The surface this binder covered was an open face of beta sheet, with hydrophobic side chains set among glutamates and flanked by a loop and a short helix. It belonged to a bacterial DUF3168 domain-containing protein, and the 86-residue minibinder lay against it with two helices. All structures and binding outcomes here came from computation, and none from measurement.

Target: MDIRAYIEEKTGLPTAEVAFPNEQKLPYVIILDNTGEDGDDYHAQLLSHELAVEFYAQRIDPRNEKKLEDIFKKQKWKVKKARTWIKSEGMFETIYETNFIEKR

Starting binder: DKEDVYKKLMKRFREAARYYAEAAPELVEETRGEIRRLKVKLVASDDPEEDEEILEEIRRAVEKFEREAEKALEEYDRRTGRKSKR

Modelled complex:
């Protein structure tokens, strides 16, 4: 599953892994996805995901947060949500964290 | 790969920030801002030696946060008379 493309398609928000190549206008999404493989030498394996979805917005933006949260609900990801005001940037960062297993 | 190292440092920081959020909310905010500024420099860098230096700065910011947040947690527990459910 291409998580970046899926989020961008379903929300209409610009979405990048780690960083955009150029400065990006708010609101936008950054994805940090730490993956690990597990399994044995003989079989197709499990891919673990430690996913953080970082949503950046100038104001608290419930409409776009709902779009993201609907994705997580549909995927059945249990997320931890935290919001931080980044004073130096004048924006909110809302982080959703989840862990899940992908069969390859 | 500088992005892989960055992602692992951010995972470490997010786990620590969640653990210390109740005791040290302002320290979490300050450290997040510092790391974001360092990420901007990391993305702009074209030099592998500079990349390593910036990643080292990020790691030290996380380590400093962990030490200072632990002190804040100890004081928080003393003032409130309880250990957090962390």
């Amino acid at each position: 599953m291409d998580i970046r493309a899926y989020i961008e398609e379903k929300t209409g928000l610009p979405t990048a892994e780690v960083a955009f190549p150029n400065e990006q206008k708010l609101p936008y999404v950054i994805i940090l996805d730490n993956t690990g493989e597990d399994g044995d030498d003989y079989h197709a394996q499990l891919l673990s995901h430690e996913l953080a979805v970082e949503f950046y917005a100038q104001r608290i933006d419930p409409r776009n947060e709902k779009k993201l949260e609907d994705i997580f609900k549909k995927q059945k990801w249990k997320v931890k949500k935290a919001r931080t005001w980044i004073k130096s940037e004048g924006m909110f960062e809302t982080i959703y964290e989840t862990n899940f297993i992908e069969k390859r | 790969d500088k992005e892989d190292v960055y992602k692992k440092l951010m995972k470490r920081f997010r786990e620590a920030a969640r653990y210390y959020a109740e005791a040290a909310p302002e320290l979490v905010e300050e450290t997040r801002g510092e790391i974001r500024r360092l990420k901007v420099k990391l993305v702009a860098s074209d030099d592998p030696e500079e990349d390593e230096e910036i990643l080292e700065e990020i790691r030290r910011a996380v380590e400093k946060f962990e030490r200072e947040a632990e002190k804040a947690l100890e004081e928080y527990d003393r003032r409130t008379g309880r250990k957090s459910k962390r």

Each mutant was made from the best design so far, the incumbent, and compared with it.

The first mutant was K7E. On helix 1, binder K7 rested against target V18 and L32 and hydrogen-bonded to the D33 backbone, while its own backbone bonded to N34. The mutant behaved in the prediction as a badly compromised binder. No reliable pose emerged, plausibly because glutamate cannot donate lysine's hydrogen bond and brings negative charge to an acidic face.

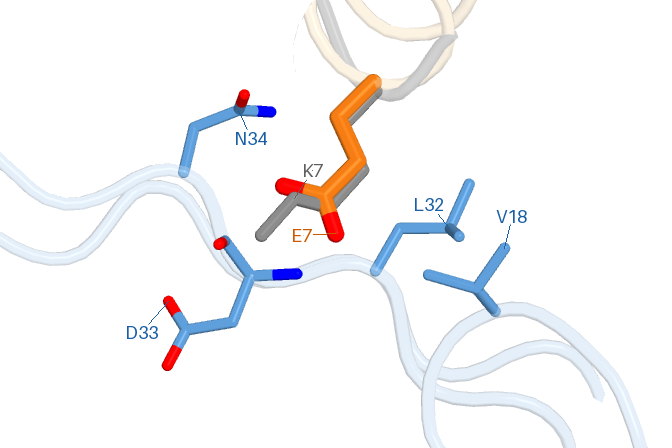
K7E laid onto the earlier design's pose, with the old side chain gray, the new one orange, and target V18, L32, D33 and N34 blue. Dashes in these pictures mark polar contacts in a single prediction; some don't hold up in repeat predictions, and the text doesn't count them.

R36S replaced a helix 2 arginine that hydrogen-bonded to target Y28 and leaned on E89 and M91. Predicted affinity came out about even, and the incumbent stayed. Serine bonded to target E89 and binder R32 reached target I86, perhaps offsetting the lost contacts.

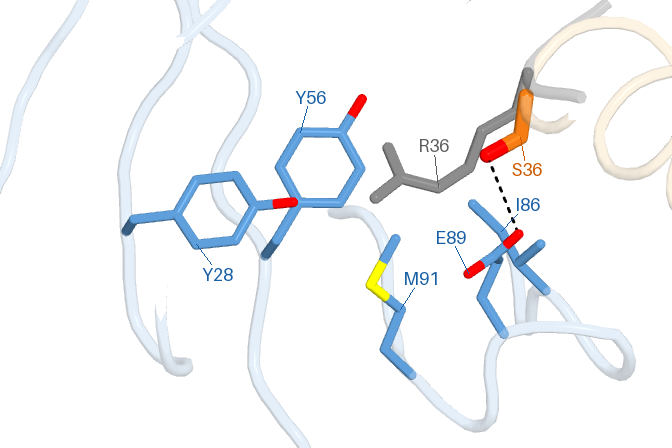
R36S beside target Y28, E89 and M91.

E3Y changed a glutamate near the start of helix 1 that touched target V18. The model rated this one likely tighter, and it became the incumbent. Tyrosine also met V18, and a ring probably suited that hydrophobic neighbor better than a carboxylate. Elsewhere, binder R32 gained contact with target I86, and binder R36 formed a salt bridge with target E89.

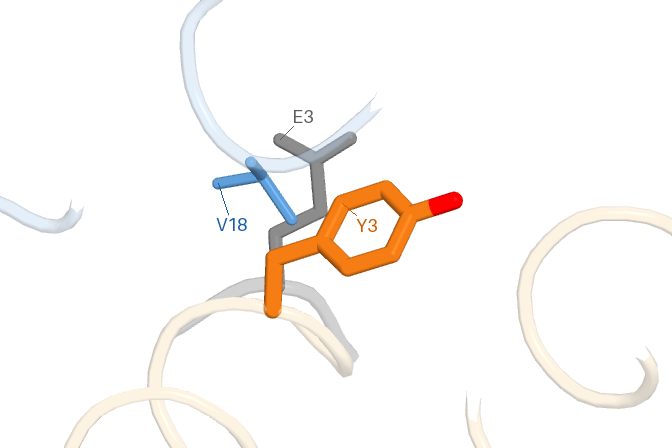
E3Y beside target V18.

K39R altered a helix 2 lysine that lay against target V18 and A19 and hydrogen-bonded to the V18 backbone. It behaved as a much weaker binder in the model. Arginine kept the hydrogen bond and paired with target E54, while binder R32 lost its links to target E54, Y56 and I86 and bonded to T84. The bulkier group may have displaced R32 from its acidic partner.

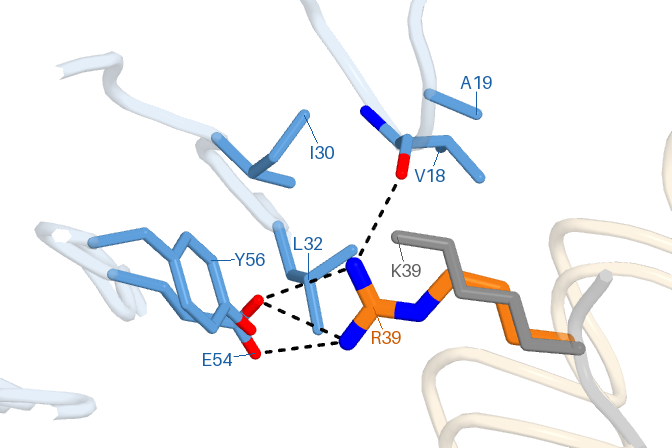
K39R with target V18, A19, E54 and Y56.

V43M swapped a helix 2 valine resting on target A19. Its computed affinity fell behind the incumbent's. Methionine still reached A19 and binder R36 picked up target I86, but binder K39 lost touch with A19, hinting at crowding along the loop.

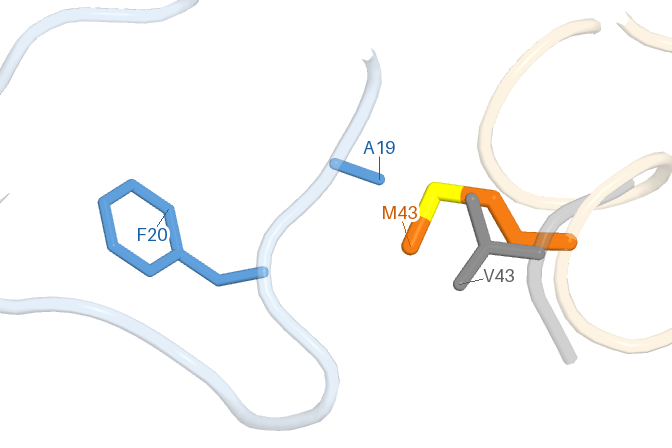
V43M near target A19 and F20.

K7R kept the charge of a lysine that now contacted target V18, L32 and D33 and bonded to the D33 backbone. The prediction was for looser binding. Arginine retained V18 and L32, and its backbone bonded to target N34, but it let go of D33. Positive charge alone was apparently not enough.

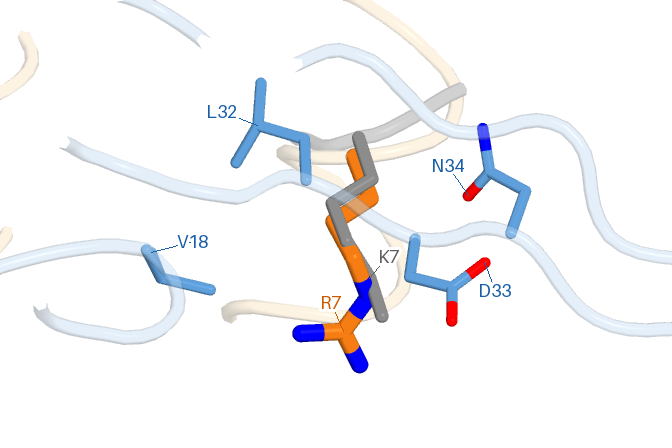
K7R with target V18, L32, D33 and N34.

K7T put a short, branched residue in place of that lysine and its reach to target V18 and D33. It was modelled as a severely weakened binder. Threonine touched target L32 and N34, and was probably too short to make the D33 bond.

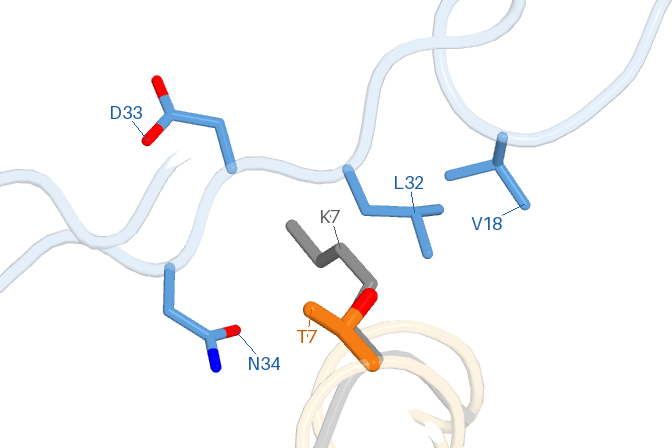
K7T among target V18, L32, D33 and N34.

K7F set an aromatic ring where lysine had lain along target V18, L32 and D33. Predicted affinity came out far behind the incumbent's. The binder could not be placed with confidence, which suggested that hydrophobic bulk was no substitute for lysine's polar tip.

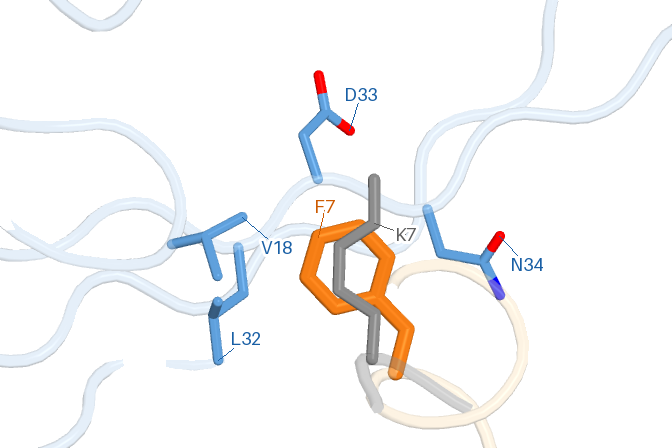
K7F near target V18, L32, D33 and N34.

Y6L and K39A came together, replacing a helix 1 tyrosine on target L32 and the lysine that held target V18 and A19. Binding was predicted to be far looser, with no dependable pose. Losing the hydrogen bond to the V18 backbone was a plausible cause, but the two changes could not be separated.

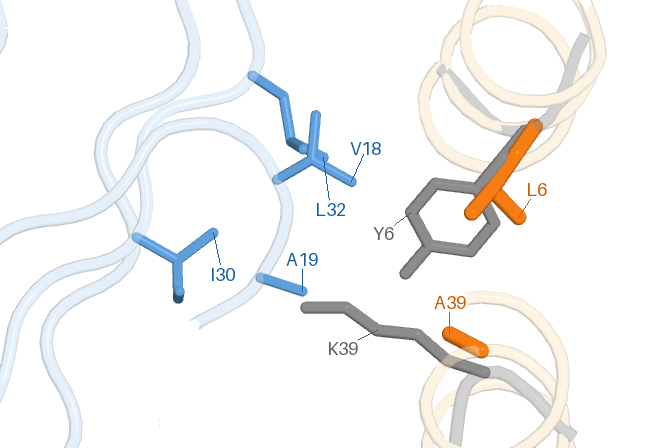
K39A and Y6L laid onto the earlier design's pose, with target V18, A19, I30 and L32.

Y6W was paired with R14Y, both on helix 1. Binder Y6 touched target L32, while binder R14 lay over target A52 and I95 and formed a salt bridge with E97. The mutant behaved as a much poorer binder in the calculation. Tryptophan only grazed target V18 and L32. The new tyrosine kept arginine's neighbors but traded the salt bridge for a hydrogen bond to target E54, which lost its pairing with binder R32. The missing charge pairs may have mattered, though either change could have been responsible.

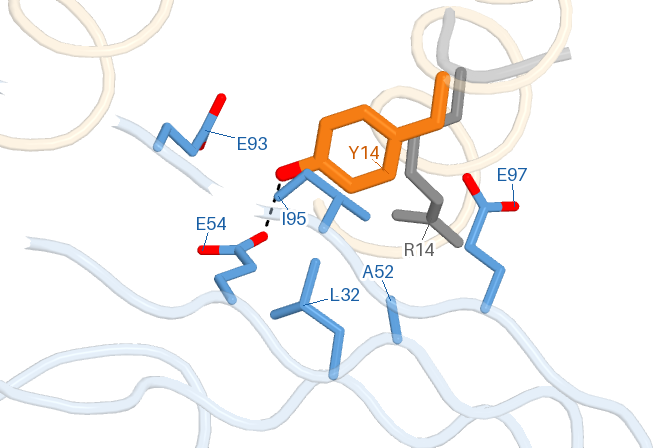
R14Y with target A52, E54, I95 and E97.

K7E was then repeated with Y3 in place, again removing the lysine bonded to the target's D33 backbone. Its predicted affinity trailed the incumbent's by a wide margin. Once more there was no trustworthy pose, so the tyrosine evidently could not compensate for the charge reversal.

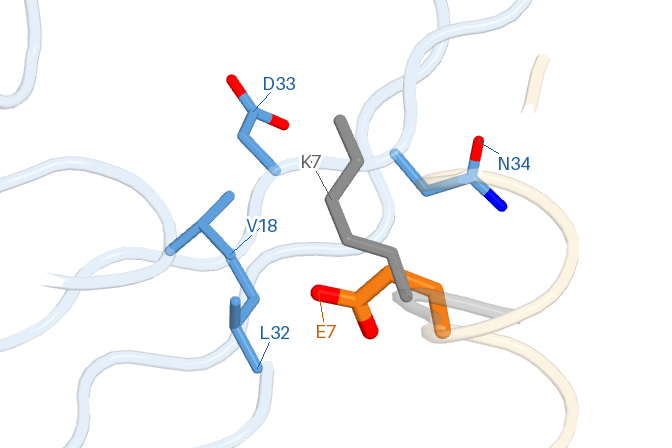
K7E beside target V18, L32, D33 and N34.

K7H put histidine in that lysine's spot against target V18, L32 and D33. The model pointed to much looser binding and left the pose uncertain. Histidine can donate a hydrogen bond, but it is shorter and mostly neutral, and presumably could not hold D33 as lysine did.

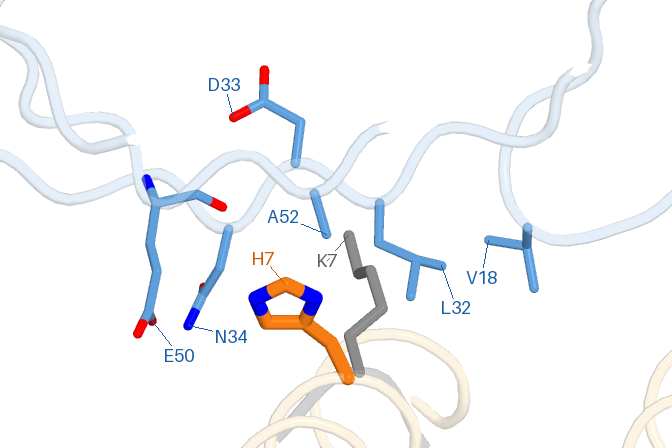
K7H with target V18, L32, D33, N34, E50 and A52.

F13A trimmed a helix 1 phenylalanine that had no consistent contact with the target. It behaved as an improved binder in the prediction and became the incumbent. Alanine made no steady contact either, and binder R32 lost its hydrogen bond to target Y56 and its packing against I86 and E93. The contacts did not explain the gain.

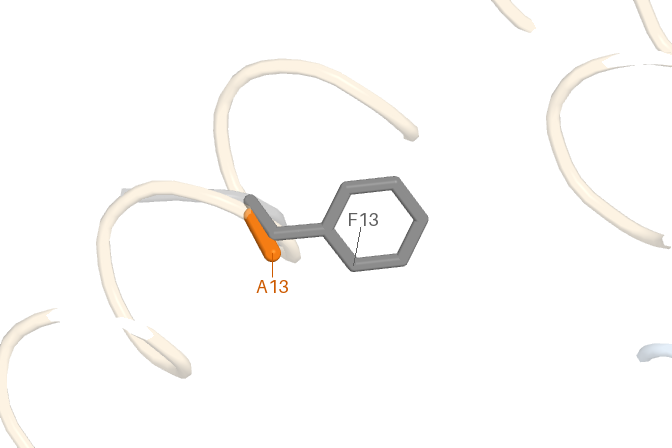
F13A, with no target residue close enough to be drawn.

Y6V and R36F were made together. Binder Y6 now sat against target V18 and L32, while binder R36 bonded to target Y28 and touched M91. Computed affinity came out ahead, and both changes were carried forward. Valine only brushed V18, whereas phenylalanine settled against target Y56, E89 and M91. Binder K11 also gained a salt bridge to target E50, binder E29 a hydrogen bond to the target's K87 backbone, and binder R32 contact with target I86, while binder K7 left target L32. A ring plausibly suited the tyrosine and methionine patch, but the credit belonged to the pair.

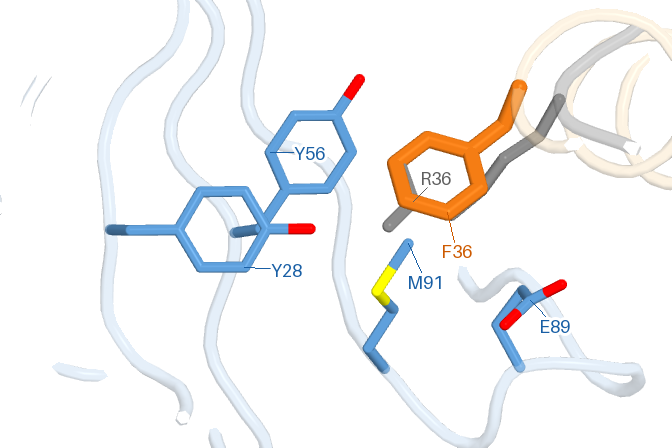
R36F with target Y28, Y56, E89 and M91.

F36S took that ring away from target Y56, E89 and M91. The mutant was predicted to bind far more loosely. Serine scarcely reached M91, and new contacts from binder V6 to target V18 and binder R37 to target S88 did not make up for it. Serine had earlier matched arginine here, so phenylalanine likely supplied packing that neither offered, although the backgrounds differed.

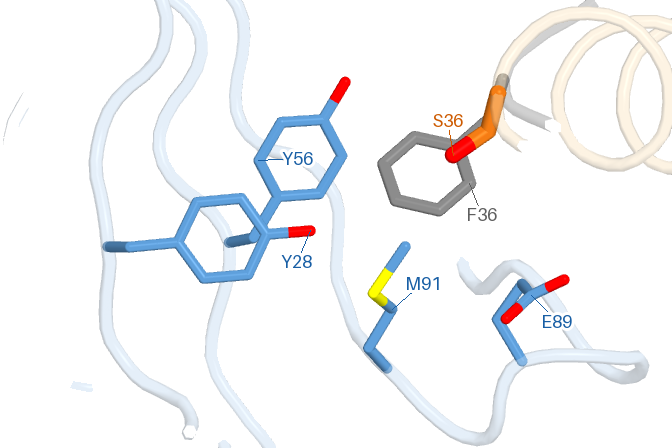
F36S beside target Y28, Y56, E89 and M91.

Y3L and F36M replaced two rings, one on target V18 and the other on target Y56, E89 and M91. This behaved as a greatly compromised binder in the model. Both new residues kept those partners, and binder R37 bonded to target S88. The contacts gave no clear explanation, though aromatic shape may have mattered at either site.

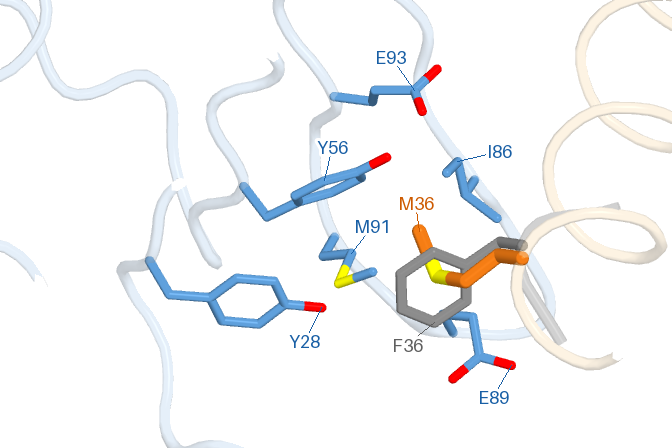
F36M with target Y56, E89 and M91.

V43L enlarged a valine that by now nestled against target V18, A19 and P21. Predicted affinity came out far below the incumbent's. Leucine touched the same residues, but binder A44 lost target P21 and binder E29 lost its bond to the target's K87 backbone. As with methionine, a larger side chain may have nudged helix 2 out of position.

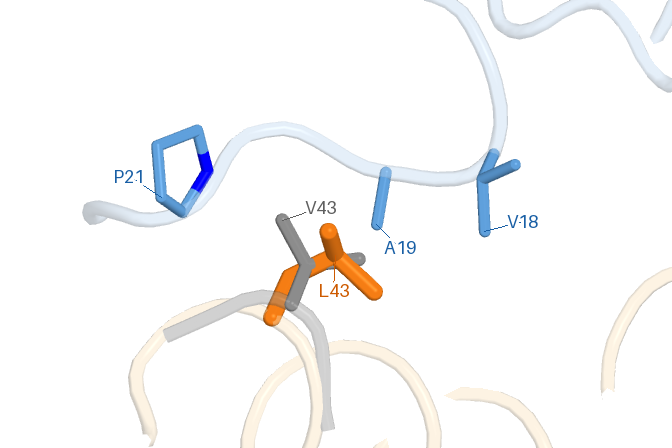
V43L against target V18, A19 and P21.

The best design overall carried E3Y, Y6V, F13A and R36F. It had a confidently modelled interface and was predicted to bind far better than the start.

Final binder: DKYDVVKKLMKRAREAARYYAEAAPELVEETRGEIFRLKVKLVASDDPEEDEEILEEIRRAVEKFEREAEKALEEYDRRTGRKSKR

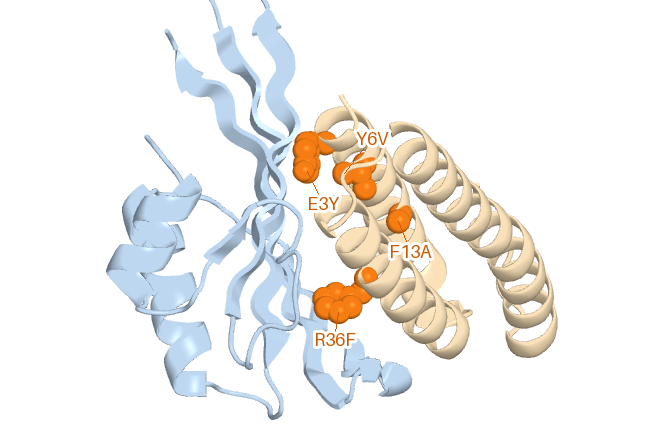
The final complex, with the target pale blue, the binder pale orange and the side chains that differ from the start as orange spheres.

On binder helix 1, the predictions favored lysine at 7, reaching the target's D33 backbone, over every replacement tried. They preferred tyrosine to glutamate at 3, against target V18, and alanine to phenylalanine at 13, for no evident reason. Binder M10 covered target L32, binder K11 paired with target E50, and binder R14 and R18 paired with target E97, though none of these was varied alone. The small valine at binder position 6 was accommodated, but its own contribution remained unknown.

On helix 2, they favored phenylalanine at 36 against target Y56 and M91, lysine at 39 on the target's V18 backbone, and a compact valine at 43 beside the loop. Around these, binder R32 paired with target E54 and E93, and binder R37 with target E23 and E89. The predictions argued against treating arginine as interchangeable with lysine at 7 or 39, enlarging 43, removing the ring at 36, or introducing side chains that might draw target E54 away from binder R32.